The site on this bacterial HPF/RaiA family ribosome-associated protein posed a mixed chemical problem. A largely nonpolar helix lay beside a strand with backbone groups available for hydrogen bonding, and an acidic loop joined the two. A 70-residue helical minibinder had to cover the greasy surface while accommodating the polar groups around it. All structures and binding effects described here were computed, so they are predictions, however plausible, and not measurements.

Target sequence: MKYRTETGLSDKSLNDATVKALFRMLENLEDEDHVYKMNIDNKTAENGLFTVELTAEYDQGMPYFDRLGHLRKHLTDAMKRQRKAKKELRSMPANVVAHMYEDHDSDAA

Starting binder: MSSFMSERSINEAVNLLRGILSNNGIYVTEEDARRRIKEAQKKNPKPKSGKSLLTIVAIAFIDIIEELEQ

The predicted pose of the binder on its target:
């Protein structure tokens, strides 16, 4: 759970300041972020200046390139294990090899 | 394709909208907020970013305060 606070300023009203804070939130959160709750933590109206502090509770999503990075690492680790197993395979029966690969395939959802 | 949100996403948007409205002393029923969210979704049927939930909440909020200030 993460928190982000944005400030909206308006010379018109607290409602307009809230709109400004919402737009700043939209600009500063990522497309994959998921907001659960928003709360106005502070409101001021002084000398014709309206200020709103808006706080969002959100989860940071995993950006697409980070998901690819995680996948790439898992594939690399799997390739390393496969190379090691293939190296040992030259002294193992073929039926043992087929069982190892079949188990991995059958776990795929 | 229609831009209808799932019921879960609509409920989340309704809760966000009612929360911000109540922070500003504006009280609407769940039914009214839900209607406003669905109307706002129609105004943004093909969002250009992936932030459609907050965009729809912002549109609904603007529509409500504009009506109150008429």
């Amino acid at each position: 759970m993460k928190y982000r606070t944005e400030t909206g300023l308006s010379d018109k009203s607290l409602n307009d300041a809230t709109v400004k804070a919402l737009f700043r939130m939209l600009e500063n959160l990522e497309d994959e972020d998921h907001v659960y709750k928003m709360n106005i933590d502070n409101k001021t109206a002084e000398n014709g200046l309206f200020t709103v502090e808006l706080t969002a509770e959100y989860d940071q999503g995993m950006p697409y390139f980070d998901r690819l990075g995680h996948l790439r690492k898992h594939l690399t680790d799997a390739m390393k294990r496969q190379r090691k197993a293939k190296k040992e395979l030259r002294s193992m029966p073929a039926n043992v090899v087929a069982h190892m690969y079949e188990d991995h395939d059958s776990d795929a959802a | 394709m229609s831009s209808f949100m799932s019921e879960r996403s609509i409920n989340e948007a309704v809760n966000l909208l009612r929360g911000i409205l109540s922070n500003n002393g504006i009280y609407v029923t769940e039914e009214d907020a839900r209607r406003r969210i669905k109307e706002a979704q129609k105004k943004n049927p093909k969002p250009k970013s992936g932030k459609s939930l907050l965009t729809i909440v912002a549109i609904a909020f603007i529509d409500i305060i504009e009506e109150l200030e008429q």

The starting binder met the target through its first and third helices. Each mutant was built on the working design, the best one up to that point, and compared with it.

## Mutant 1: Phe61→Tyr

Binder Phe61, in the third helix, rested against Thr18, Val19 and Leu22 of the target helix. Carrying Phe61→Tyr, the binder was predicted to attach more firmly. Tyrosine kept those contacts and added a hydrogen bond to target Asn15. Its hydroxyl probably helped by reaching a polar neighbour while the ring still covered the nonpolar patch. The swap entered the working design.

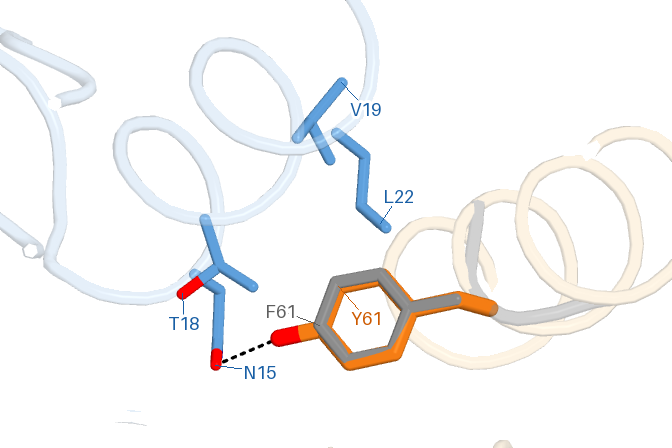
Phe61→Tyr beside target Asn15, Thr18, Val19 and Leu22, with the old side chain gray, the new one orange and target residues blue. Here and below, any dashes link polar atoms that lie close in one sampled model; the text goes by what most predictions agree on, which may be fewer bonds.

## Mutant 2: Leu16→Met

Leu16, in the binder's first helix, lay over the target strand at Val35, Lys37 and Met38. The predicted call on Leu16→Met was reduced binding. Methionine reached the same residues, but the binder settled differently. The contacts alone did not explain the loss, though compact, branched leucine may have fitted better than a flexible chain. Leu16 stayed.

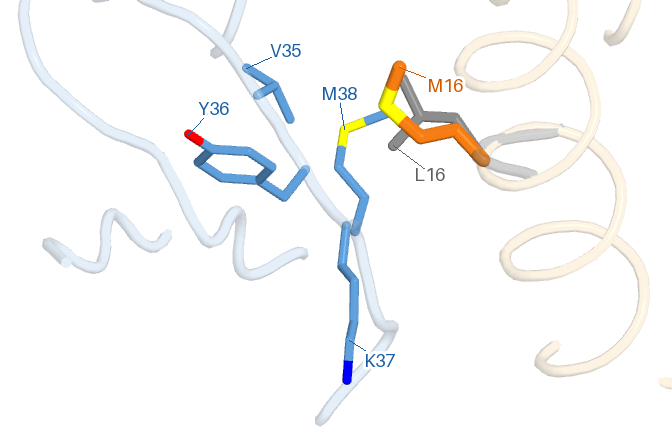
Leu16→Met near target Val35, Tyr36, Lys37 and Met38.

## Mutant 3: Leu16→Asp

The same binder leucine, covering target Val35, Lys37 and Met38, was exchanged for an acid. With Leu16→Asp, the predicted affinity fell sharply. Aspartate touched Lys37 and Met38 and hydrogen-bonded to the Met38 backbone, but lost Val35. As the binder moved, its Val57 gained contact with Met38 and its Asn23 lost a bond to the target Ile40 backbone. A carboxylate was probably a poor substitute for nonpolar cover, even near a lysine.

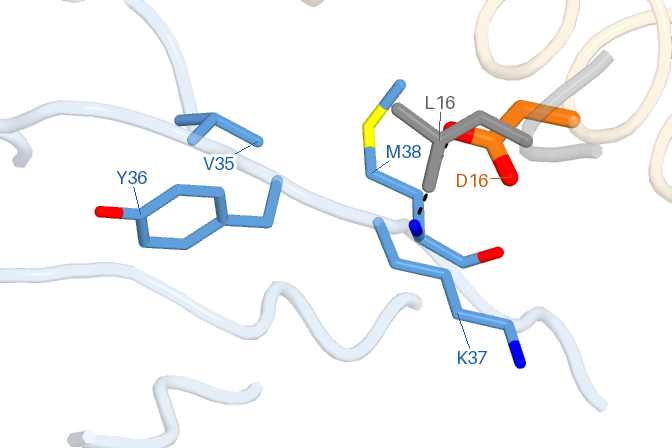
Leu16→Asp with target Val35, Tyr36, Lys37 and Met38.

## Mutant 4: Ile65→Gln

Binder Ile65, late in the third helix, leaned on target Asn15. Compared with the working design, Ile65→Gln was predicted to reduce affinity greatly. Glutamine still touched Asn15, but the binder repositioned. Its Asn24 picked up target Leu14, while its Glu12, Leu16 and Asn23 lost their links to target His34, Val35 and the Ile40 backbone, respectively. Isoleucine may have helped seat the whole binder, despite having a polar partner.

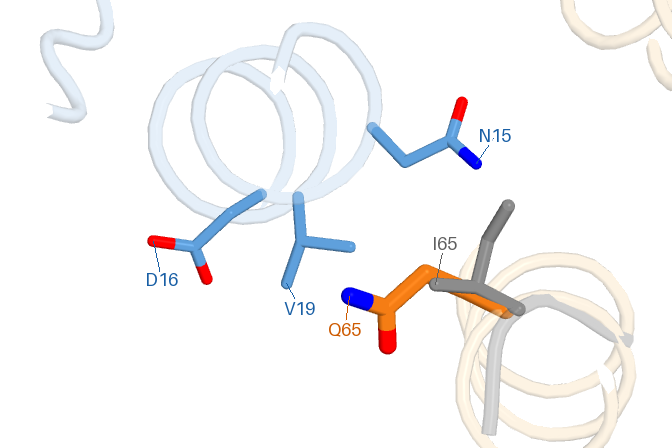
Ile65→Gln near target Asn15, Asp16 and Val19.

## Mutant 5: Leu16→Phe/Gly50→Val

Binder Leu16 covered target Val35, Lys37 and Met38, while Gly50, at the start of the third helix, only grazed target Asp31, Asp33 and His34. With Leu16→Phe/Gly50→Val, predicted binding came out weaker than for the working design. Phenylalanine traded Met38 for Tyr36, and the Val50 backbone bonded to Asp31. The binder shifted, losing hydrogen bonds from its Glu12 to His34 and its Lys51 backbone to Asp31, along with its Leu54 contact to target Met25. Added bulk could have displaced it, but neither swap could be singled out.

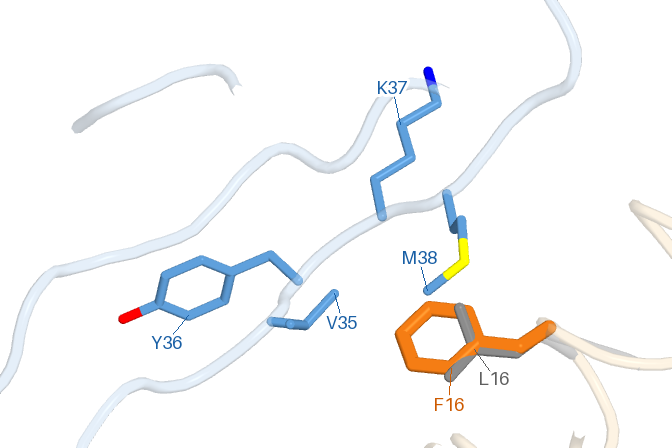
The Leu16→Phe swap of this pair, with target Val35, Tyr36, Lys37 and Met38.

## Mutant 6: Val57→Trp

Val57, in the binder's third helix, just brushed target Met38. The predicted outcome of Val57→Trp was a large loss of binding. No reliable bound arrangement emerged, so there were no new contacts to read. The light contact had probably not meant room enough for an indole ring.

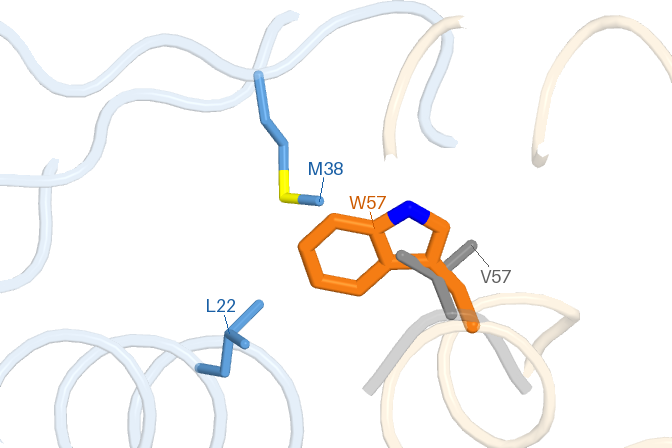
Val57→Trp laid onto the earlier design's pose, near target Leu22 and Met38.

## Mutant 7: Ile20→Thr/Asn44→Lys

Binder Ile20, in the first helix, pressed against target Met38, whereas Asn44, in a binder loop, had no lasting partner on the target. Carrying Ile20→Thr/Asn44→Lys, the binder was expected to attach less firmly. Threonine only skimmed target Thr18, Met38 and Ile40, and Lys44 stayed unengaged. Thinner nonpolar cover over Met38 was a plausible cause, although the swaps were not separated.

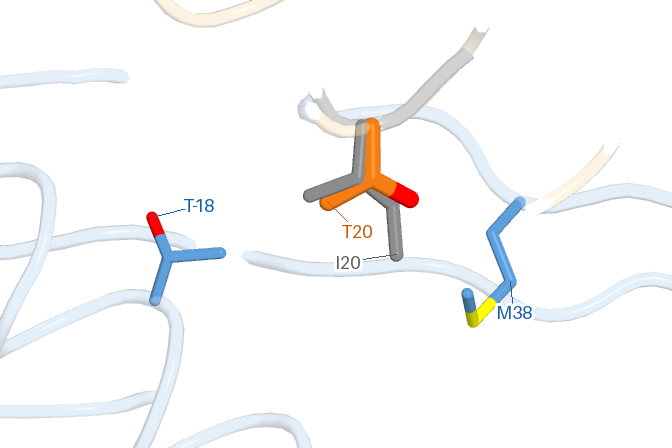
The Ile20→Thr swap of this pair, with target Thr18 and Met38.

## Mutant 8: Asn23→Gln/Gly50→Pro

Binder Asn23, in the first helix, touched target Ile40 and bonded to its backbone, with a further main-chain bond to target Lys43. Binder Gly50 lay lightly against target Asp31, Asp33 and His34. The predicted call on Asn23→Gln/Gly50→Pro was enhanced binding.

Glutamine kept the old contacts, added a hydrogen bond to the target Met38 backbone and lay against Asn39. Proline nestled against target Glu32 and His34. The longer amide seemed suited to reaching along the strand, and proline is often comfortable at the start of a helix. Either or both could have helped, and both joined Tyr61 in the working design.

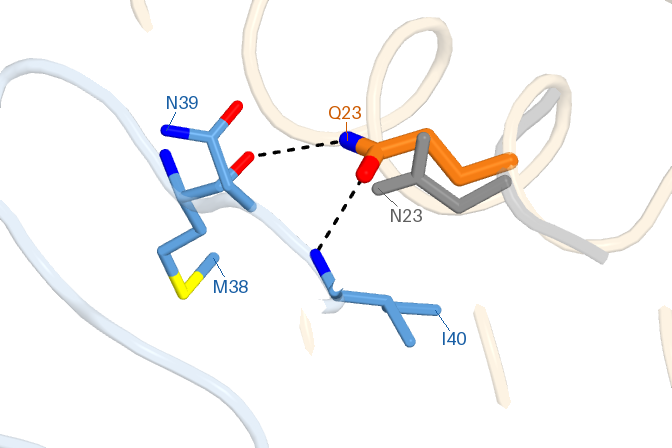
The Asn23→Gln swap of this pair, with target Met38, Asn39 and Ile40.

## Mutant 9: Lys51→Glu/Thr55→Ile

Lys51, early in the binder's third helix, hydrogen-bonded to the backbones of target Leu26 and Leu29 and lay against those residues, Glu30 and Asp31. It also made a salt bridge with Asp31 and main-chain bonds to Asp31 and Asp33. Binder Thr55 scarcely reached Leu26. With Lys51→Glu/Thr55→Ile, the predicted affinity fell steeply.

Isoleucine settled against Leu26, but glutamate held no persistent contact. The binder moved, its Ser49 letting go of Asp31 and its Pro50 of target Glu32. Reversing a charge beside an acidic loop was the likely problem, though the pairing left Ile55's share unknown.

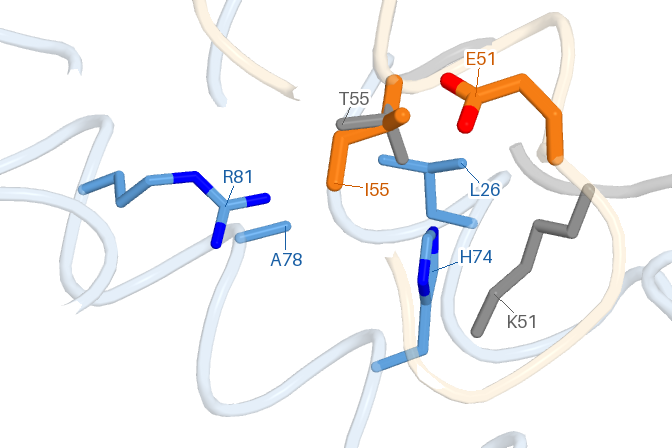
Lys51→Glu/Thr55→Ile with target Leu26, His74, Ala78 and Arg81.

## Mutant 10: Lys51→Met

Binder Lys51, with its salt bridge and hydrogen bonds to the target loop, was next replaced alone. Compared with the working design, Lys51→Met was predicted to reduce affinity. Methionine found no stable partner, and binder Ser49 and Pro50 again lost target Asp31 and Glu32. Since a neutral chain of similar length could not stand in, the ammonium group probably anchored this whole stretch.

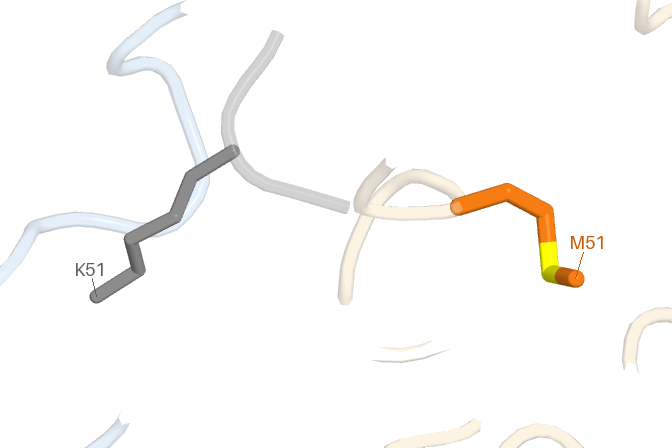
Lys51→Met, with no target residue close enough to be drawn.

## Mutant 11: Lys48→Thr

Lys48 sat in the binder loop before the third helix, without a consistent target contact. With Lys48→Thr, predicted binding came out about equal to that of the working design. Threonine was just as uninvolved, suggesting that this charge mattered little to the interface. The working design kept Lys48.

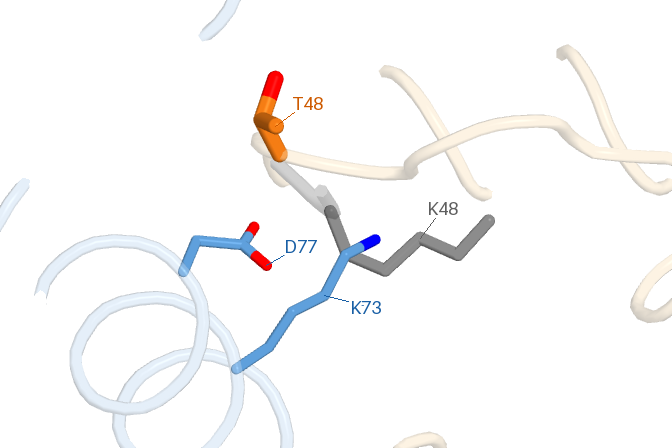
Lys48→Thr with target Lys73 and Asp77.

## Mutant 12: Tyr61→Thr/Ile65→Tyr

Binder Tyr61 bonded to target Asn15 and covered Thr18, Val19 and Leu22, while binder Ile65 rested on Asn15. The predicted outcome of Tyr61→Thr/Ile65→Tyr was a severe loss of binding. Threonine retained only Leu22. Tyr65 touched Asn15 and Val19, and binder Leu16 came away from target Val35. A ring one turn along apparently could not replace the ring at 61, though losing Ile65 may also have hurt, as it had in mutant 4.

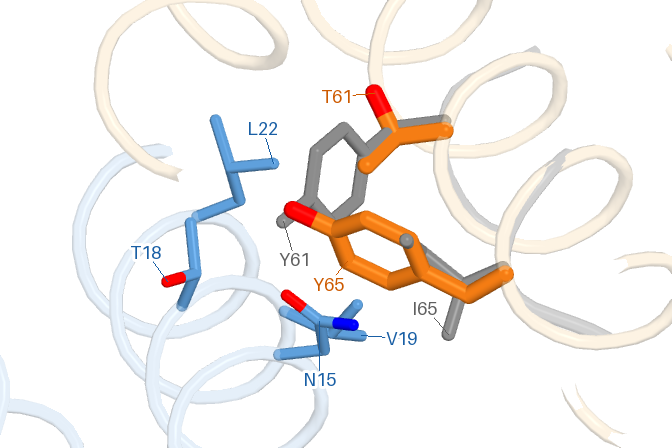
Tyr61→Thr/Ile65→Tyr with target Asn15, Thr18, Val19 and Leu22.

## Mutant 13: Leu16→Glu/Ile20→Glu

Binder Leu16 and Ile20 both met target Met38, with Leu16 also reaching Val35 and Lys37. Carrying Leu16→Glu/Ile20→Glu, the binder was predicted to attach far less firmly. The complex could not be modelled with confidence. Two acids against this largely nonpolar patch would presumably be costly to strip of water, although their separate effects were unresolved.

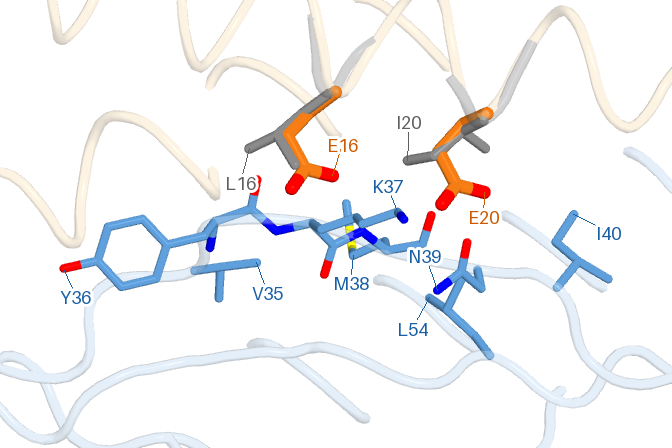
Leu16→Glu/Ile20→Glu laid onto the earlier design's pose, with the target strand from Val35 to Ile40 and target Leu54.

## Mutant 14: Ser49→Val

Ser49, in the binder loop, touched target Asp31 and hydrogen-bonded to its backbone. The predicted call on Ser49→Val was no real effect on binding. Valine kept the contact without the bond, and the binder shifted, parting its Leu16 from target Val35. These losses did not account for the level result, but the serine bond appeared dispensable. Ser49 was retained.

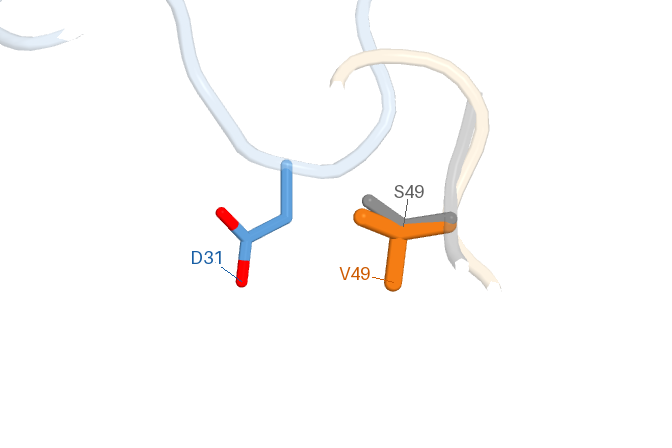
Ser49→Val beside target Asp31.

## Mutant 15: Ile20→Asn

Binder Ile20, which lay against target Met38, was now changed by itself. With Ile20→Asn, the predicted affinity dropped sharply, and no dependable placement of the binder was found. Together with the threonine and glutamate mutants, this suggested that position 20 needed a nonpolar side chain and that even an uncharged polar one was costly.

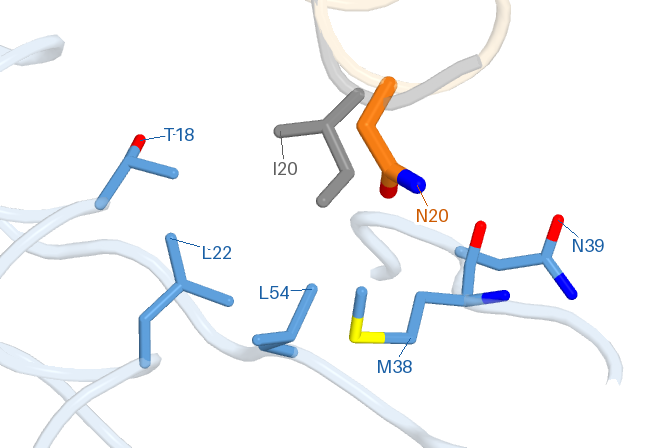
Ile20→Asn laid onto the earlier design's pose, near target Thr18, Leu22, Met38, Asn39 and Leu54.

## Mutant 16: Ala58→Thr

Ala58, midway along the binder's third helix, touched target Leu22. Compared with the working design, Ala58→Thr was predicted to enhance affinity. Threonine kept Leu22 and also reached target Phe23 and Leu26. With no new hydrogen bond to the target, the gain probably came from a small branched side chain filling space that alanine had left open. Thr58 was carried forward.

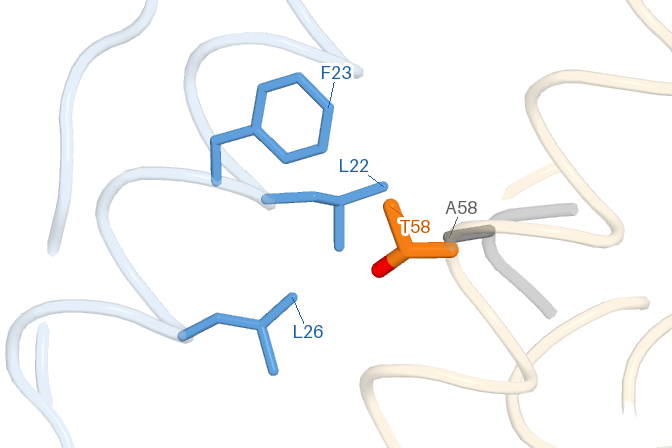
Ala58→Thr with target Leu22, Phe23 and Leu26.

## Mutant 17: Leu16→Phe

Binder Leu16 still covered target Val35, Lys37 and Met38, and this time phenylalanine was introduced alone. With Leu16→Phe, predicted binding came out much weaker than for the working design. The ring kept those partners and added Tyr36, but the binder shifted, breaking hydrogen bonds from its Glu12 to target His34 and its Gln23 to the Met38 backbone. Given the other replacements here, the position seemed to want leucine's shape as well as its nonpolar character.

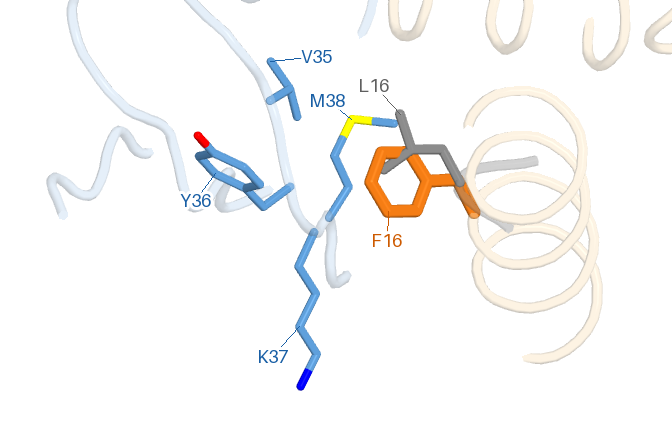
Leu16→Phe with target Val35, Tyr36, Lys37 and Met38.

## The resulting binder

The best design overall was mutant 16, which carried Asn23→Gln/Gly50→Pro/Ala58→Thr/Phe61→Tyr. It was predicted to bind far better than the starting binder, with a confidently modelled interface.

Final binder: MSSFMSERSINEAVNLLRGILSQNGIYVTEEDARRRIKEAQKKNPKPKSPKSLLTIVTIAYIDIIEELEQ

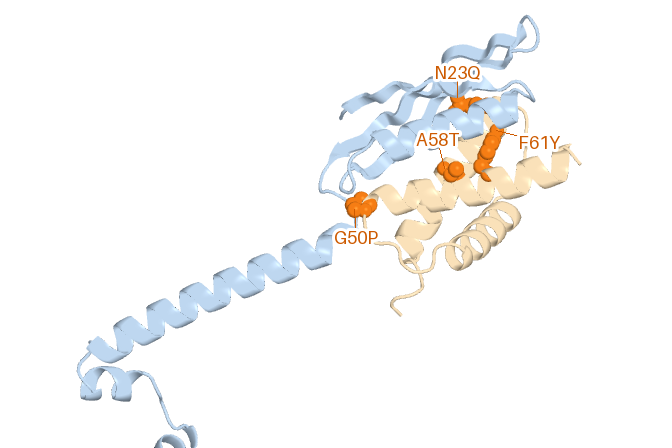
The whole final complex, with the target pale blue, the binder pale orange and side chains that differ from the start shown as orange spheres.

## What the target wanted

Along the target helix, the predictions favored a small branched threonine at binder position 58 against Leu22, Phe23 and Leu26, a tyrosine at 61 that covered nonpolar surface while bonding to Asn15, and isoleucine at 65. Binder Leu54 and Ile62 added nonpolar contacts but were never varied.

At the target strand, they favored leucine at binder position 16 and isoleucine at 20 around Met38. At the acidic loop, they favored lysine at 51, able to pair with target Asp31 and bond to nearby backbone. A longer amide at binder 23 and proline at 50 were favored as a pair, while binder loop positions 48 and 49 each tolerated the swap tried.

The predictions argued against polar or acidic side chains over the Met38 patch, large rings at binder 16 or 57, a polar amide at 65, and removal of the positive charge at 51. Extra contacts seemed to pay only when the binder kept its seat and its existing hydrogen bonds.